The target is an MPN domain-containing protein from Alphaproteobacteria, possibly a single domain of it.

Target sequence: MKIEVSSNVVSMLLGEAQAAYPSECCGILLGTGARIVEARAARNVHDAPEQHFEIDPQALVDAHRAARQGGLQVLGYYHSHPNGLARPSSTDRAQAARDGSVWAIITADRITLWRSGDAGFEALPYEVAPR

Starting nanobody, numbered sequentially along the chain: EVQLVESGGGTVQPGGSLRLSCEVSGTGFSIIGMGWDRQAPGKQRELVATILASGDTTYADSVKGRFAISRDKDKNTVYLEMNNLKPEDTAVYYCDVLVRFRGKSLPDLSWGQGTQVTVSS

Folding the sequences together gives this model.
């Protein structure tokens, strides 16, 4: 059960995290099955964006409706940690839906993936695919 | 748990009007956005209209100026006012709601069983 992430997604996520610093960037991971092929940036609408994130509700509605209409599926979400913590924070763990979604955490120089399951966040190995 | 009940469908002549409603019931969640999709026989489901918790609305180009979406925040009910109906508006109309459950950060999408709208002479 290995996740693949397209190389252009990796580049996009690292760039978004750098551009948003010192704020958290956030957005939506899209793809099919176990392949993340697109990341869709969203505004962080949280009133304290340097420590928290909230994905713009319009982006959430658009992505979920597009998936229902046959588009790329919503596989999960991402946000950056400007403080450099390459794993879910205590706040992330408290707020996680236990829905099996993938969460990408971006720091300045790396991306870690996590599955939000019944036991909380579990580290999720992944491979970077060409494209 | 989220329950959605659509009502207000029916048969009208071209140029007629209908008002759809969708009551969202349940506890333990807040509504991020609500909307309407439709699906004609043999066609893909398409977006009709969306209203966010902020009150911001969006519409498909094919219905702009004829349809209006609105929400009663106190009752968690969304409405679709459909005016100047055309035969091409014939479809099953589905309401949907994107909710955030208490204690969860990520939303969940639910939709109803649908209500038939038929525009024919």
């Amino acid at each position: 059960m290995k996740i693949e992430v397209s190389s252009n997604v990796v580049s996009m996520l690292l760039g978004e995290a750098q551009a948003a610093y010192p704020s958290e960037c956030c957005g939506i991971l899209l793809g099919t099955g176990a392949r993340i092929v697109e990341a869709r940036a969203a505004r962080n609408v949280h009133d304290a964006p340097e420590q928290h994130f909230e994905i713009d509700p319009q982006a959430l509605v658009d992505a979920h409706r597009a998936a229902r209409q046959g588009g790329l599926q919503v596989l999960g979400y991402y946000h950056s940690h400007p403080n450099g913590l390459a794993r879910p924070s205590s706040t992330d763990r408290a707020q996680a839906a236990r829905d099996g979604s993938v969460w990408a955490i971006i720091t300045a120089d790396r991306i870690t993936l996590w599955r939000s399951g019944d036991a909380g966040f579990e580290a999720l190995p992944y491979e970077v695919a060409p494209r | 748990e989220v329950q959605l009940v659509e009502s207000g469908g029916g048969t009208v002549q071209p140029g007629g009007s209908l008002r759809l409603s969708c009551e969202v019931s349940g506890t333990g969640f807040s509504i991020i956005g609500m909307g309407w999709d439709r699906q004609a026989p043999g066609k893909q489901r398409e977006l009709v209209a969306t209203i966010l918790a902020s009150g911001d609305t969006t519409y498909a180009d094919s219905v702009k100026g004829r349809f209006a979406i609105s929400r009663d925040k106190d009752k968690n009910t969304v409405y679709l006012e459909m005016n100047n109906l055309k035969p091409e508006d014939t479809a099953v109309y589905y309401c949907d709601v994107l909710v955030r459950f208490r204690g969860k950060s990520l939303p969940d999408l639910s939709w109803g069983q649908g209500t038939q709208v038929t525009v024919s002479s």

All the structures and changes in binding described here are a computer model's predictions, and none has been measured.

What happens when the binder takes two swaps at once, L52N in CDR2 and P107Y in CDR3? The pair scores below the starting sequence, which remains the working design. Originally, L52 grazes the target's P57, Q58 and V61, while P107 rests against its L60. The variant cannot be placed on the target with confidence, so its contacts cannot tell us which swap is responsible.

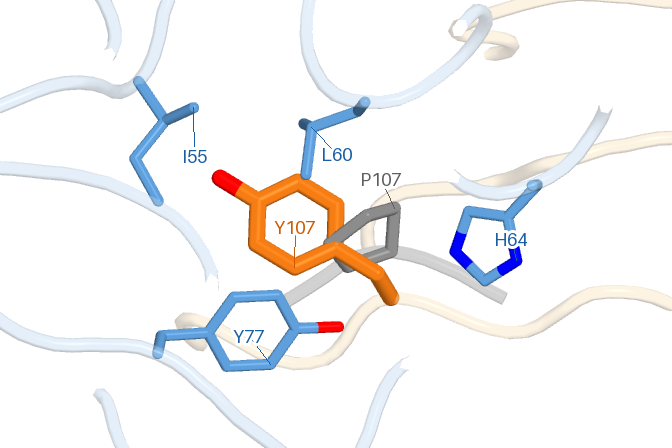
P107Y is shown near target I55, L60, H64 and Y77, with the old side chain in gray, the new one in orange and target residues in blue. Here and below, any dashes link polar atoms that lie close in one sampled model; the description keeps to bonds found in a majority of the models.

What does P107Y do alone? It scores above the working design and is carried forward. Tyrosine keeps the contact with target L60 and also reaches Y77, so a larger aromatic ring appears to suit this hydrophobic patch. Nearby, the binder's L106 gains contacts with target A97 and D99, although its K104 and S105 lose some of theirs. The comparison also points to L52N as the liability in the first trial.

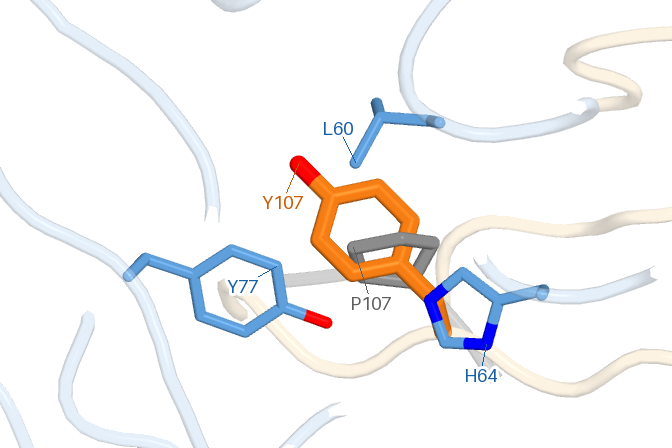
P107Y is shown with target L60, H64 and Y77.

How does L106R, one position earlier in CDR3, fare? It scores far above the working design and is kept. Both leucine and arginine lie against A97 and D99 in a target loop, so the contacts alone do not explain the gain. A positive side chain is plausibly a better neighbor for acidic D99, though this model shows no salt bridge between them.

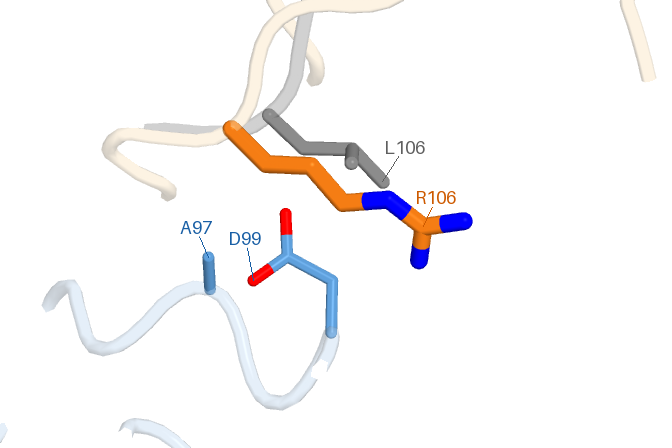
L106R is shown with target A97 and D99.

What about G103L, also in CDR3? The result falls far below the working design, and glycine stays. G103 only brushes the target's A94 and Q95, and leucine finds no stable partner. Glycine permits backbone angles that other residues resist, so the loop may need it to hold its shape.

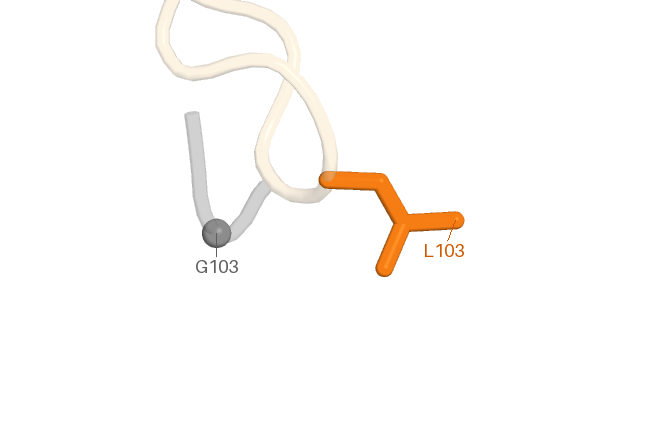
G103L is shown with the old binder overlaid on the new pose, and no target residue is near enough to be drawn.

How do the CDR3 swaps Y107G and L109F work together? They score far below the working design and are dropped. Beforehand, Y107 covers target L60 and Y77, and L109 lies along H64, R65 and R68 on a target helix. Afterward, there is no reliable pose. Removing the ring at 107 is a likely cost, but its effect cannot be separated from the added bulk at 109.

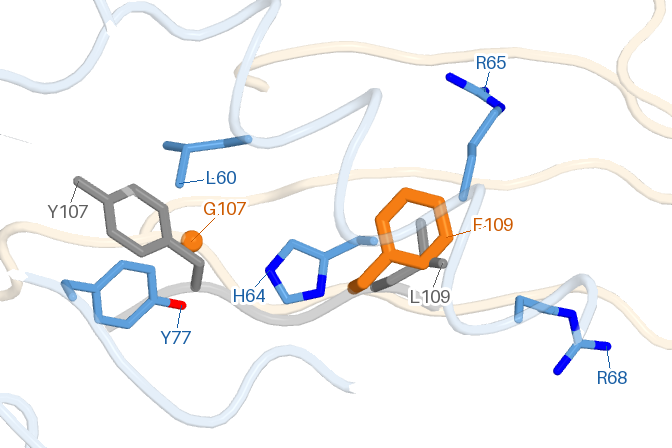
Y107G and L109F are shown with target L60, H64, R65, R68 and Y77.

What follows from G33T in CDR1? This variant lands far below the working design, so it is set aside. Glycine makes only glancing contact with target V61, and with threonine the model finds no convincing placement. There may be too little room for a branched side chain, though the uncertain structure cannot confirm that.

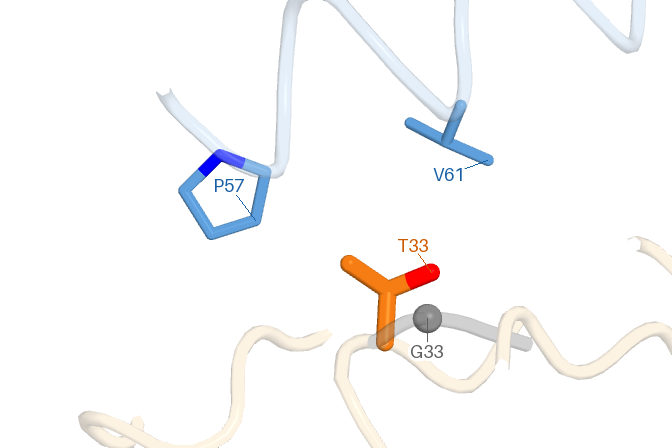
G33T is shown with target P57 and V61.

Where do S105N and Y107W in CDR3 take the design? Together they score above the working design, and both are adopted. Like serine, asparagine hydrogen-bonds to target Q95, keeps a backbone-to-backbone bond with it, and touches target W103. Tryptophan retains the contacts with target L60 and Y77 and extends to W103 as well. The broader ring is an appealing explanation, but this trial does not isolate either swap.

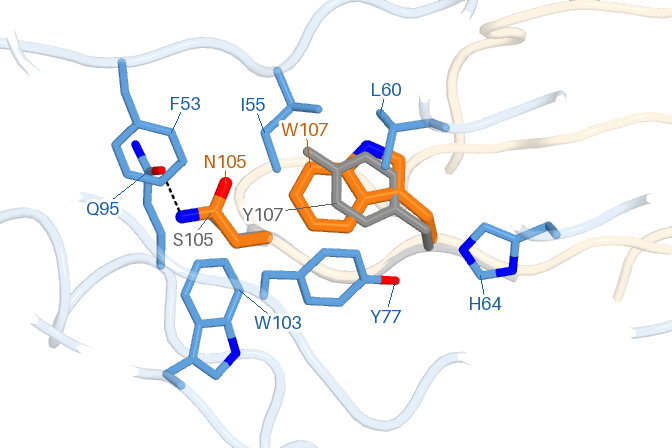
S105N and Y107W are shown with target F53, I55, L60, H64, Y77, Q95 and W103.

What is the effect of D96P, at the base of CDR3? It scores far below the working design and is discarded. Aspartate lies against target R65 and forms a salt bridge with it, whereas proline hardly reaches it. The binder's D37 picks up a salt bridge to R65, while its W36 loses a backbone hydrogen bond there. Since proline restricts the backbone and lacks an amide hydrogen, the cost may come from distorting the loop's base.

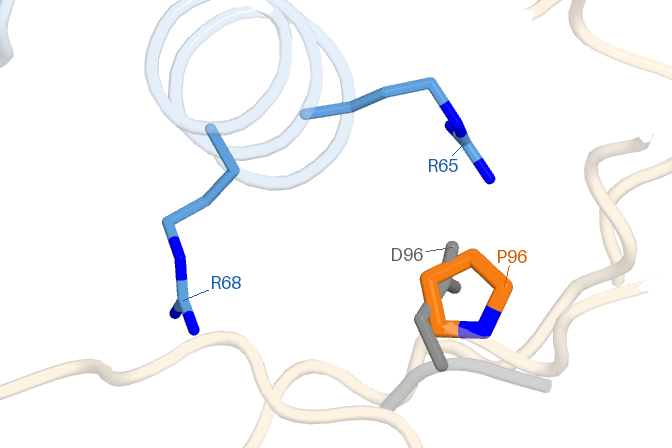
D96P is shown with target R65 and R68.

How does the binder respond to G35S in CDR1 with R100I in CDR3? The combination comes in far below the working design, and neither swap is kept. Glycine skims target R65, and serine adds only a faint touch on V61. Isoleucine cannot make R100's hydrogen bond to target Q95 and has no lasting contact. The binder's W36 and T50 also lose their hydrogen bonds to R65, so either swap, or both, could be at fault.

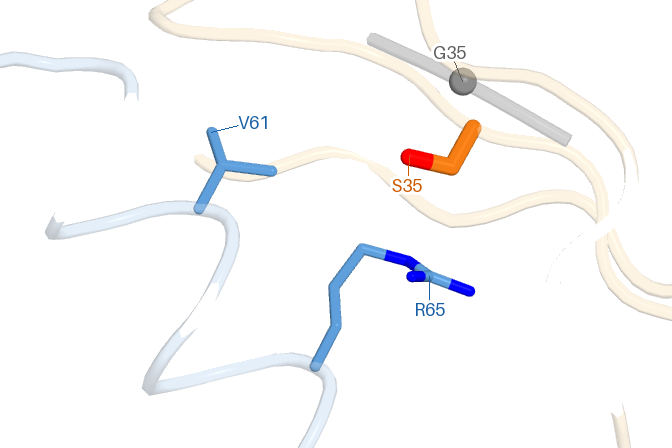
G35S is shown with target V61 and R65.

Back at position 96, what does D96F do? It scores about level with the working design, which keeps its aspartate. Phenylalanine gives up the salt bridge but presses against target V61 and R65, and the binder's D37 again pairs with R65. The charge at 96 therefore looks replaceable. D37 does the same in the proline variant, which suggests that proline's problem lies in its backbone or its poor packing.

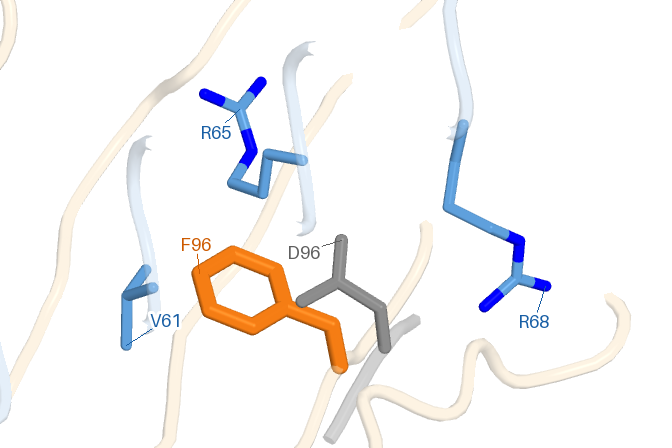
D96F is shown with target V61, R65 and R68.

What happens with W107P, which restores the starting residue? The design scores far below the working one, so tryptophan remains. Proline still meets target L60 and Y77 but no longer reaches W103, and the binder's N105 loses one hydrogen bond to target Q95. A new salt bridge from binder R106 to target D99 does not make up the difference. This supports the inference that the patch favors a large aromatic side chain.

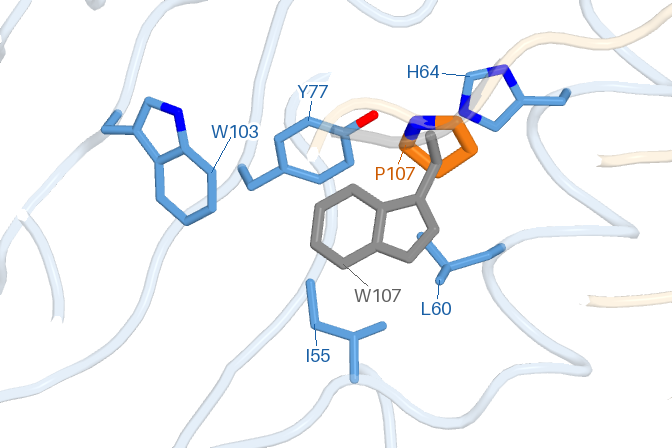
W107P is shown with target I55, L60, H64, Y77 and W103.

How do D96Y and L98F in CDR3 compare? The pair scores below the working design and is not retained. Tyrosine touches target R65 without a salt bridge, and this time the binder's D37 does not supply one. Phenylalanine meets the same target residues as leucine: L60, V61 and H64. The unreplaced salt bridge may matter, or two neighboring rings may crowd each other.

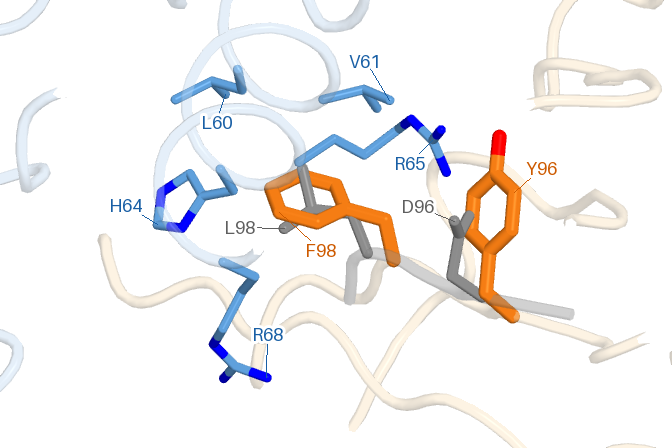
D96Y and L98F are shown with target L60, V61, H64, R65 and R68.

And if L98F is paired with L52Y in CDR2? The score is essentially unchanged, and so is the working design. Leucine at 52 rests on target P57 and Q58, while tyrosine shifts to Q58, V61 and D62, hydrogen-bonding to D62. F98 again keeps leucine's partners. Both swaps may be tolerated, or their effects may cancel, but the extra hydrogen bond brings no net predicted gain.

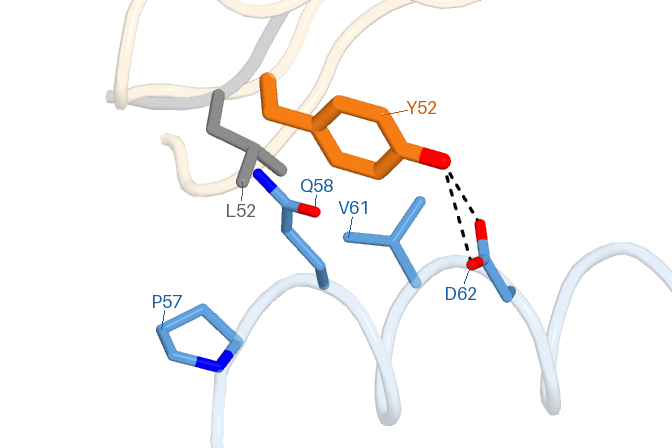
L52Y is shown with target P57, Q58, V61 and D62.

What does R106K change in CDR3? It scores on a par with the working design, and arginine is retained. Lysine keeps the contact with target A97 but loses the one with D99. Since both basic residues do similarly well, positive charge near D99 seems to count for more than direct packing against it.

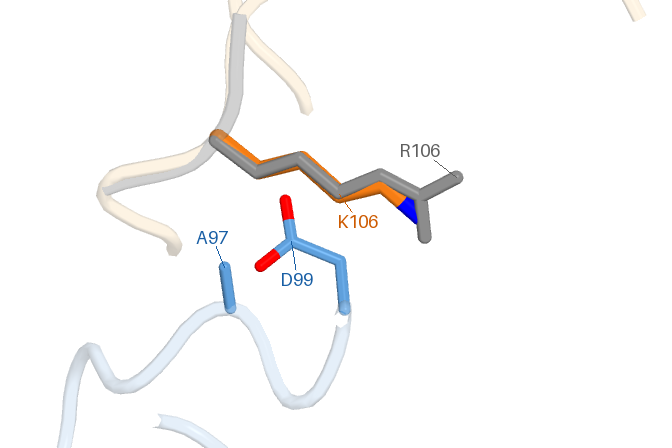
R106K is shown with target A97 and D99.

What comes of L109N in CDR3? It scores below the working design, so leucine stays. Leucine spans target H64, R65 and R68, whereas asparagine touches only R68, with a backbone hydrogen bond to it. A nonpolar side chain probably does better at covering the histidine ring and the arginines' hydrocarbon stems.

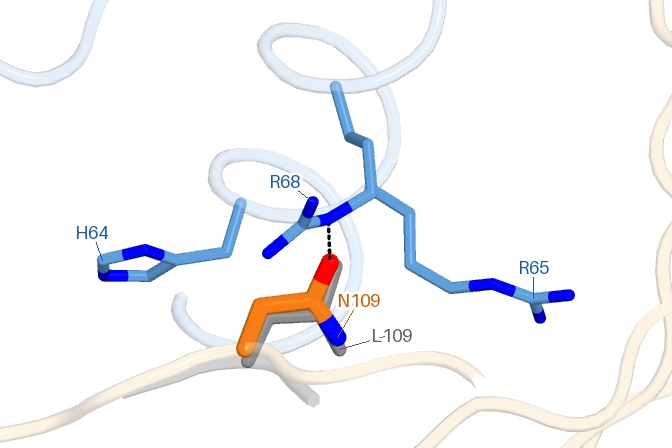
L109N is shown with target H64, R65 and R68.

The best design overall carries S105N, L106R and P107W. It scores far above the starting nanobody, and its interface is predicted with confidence.

Final sequence: EVQLVESGGGTVQPGGSLRLSCEVSGTGFSIIGMGWDRQAPGKQRELVATILASGDTTYADSVKGRFAISRDKDKNTVYLEMNNLKPEDTAVYYCDVLVRFRGKNRWDLSWGQGTQVTVSS

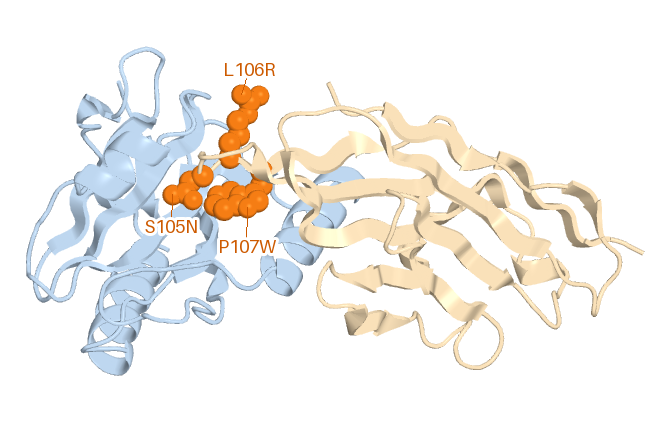
The final complex is shown with the target in pale blue, the binder in pale orange and the side chains that differ from the start as orange spheres.

Against this target, the predictions favor a large aromatic residue at binder position 107, covering target L60, Y77 and W103, and a basic residue at 106, near target A97 and D99. The binder's R100 and N105 provide hydrogen bonds to target Q95, although neither was tested alone.

Along the target helix from L60 to R68, the preferred design places leucines at binder positions 98 and 109. Binder D96 and D37 pair with target R65 and R68, though phenylalanine serves about as well at 96, where D37 then pairs with R65.

The predictions argue against proline at binder position 96 or 107, asparagine at 109 and probably at 52, and bulkier replacements for G33 and G103. Those glycines hardly contact the target, yet the swap tried at each carries a large predicted cost.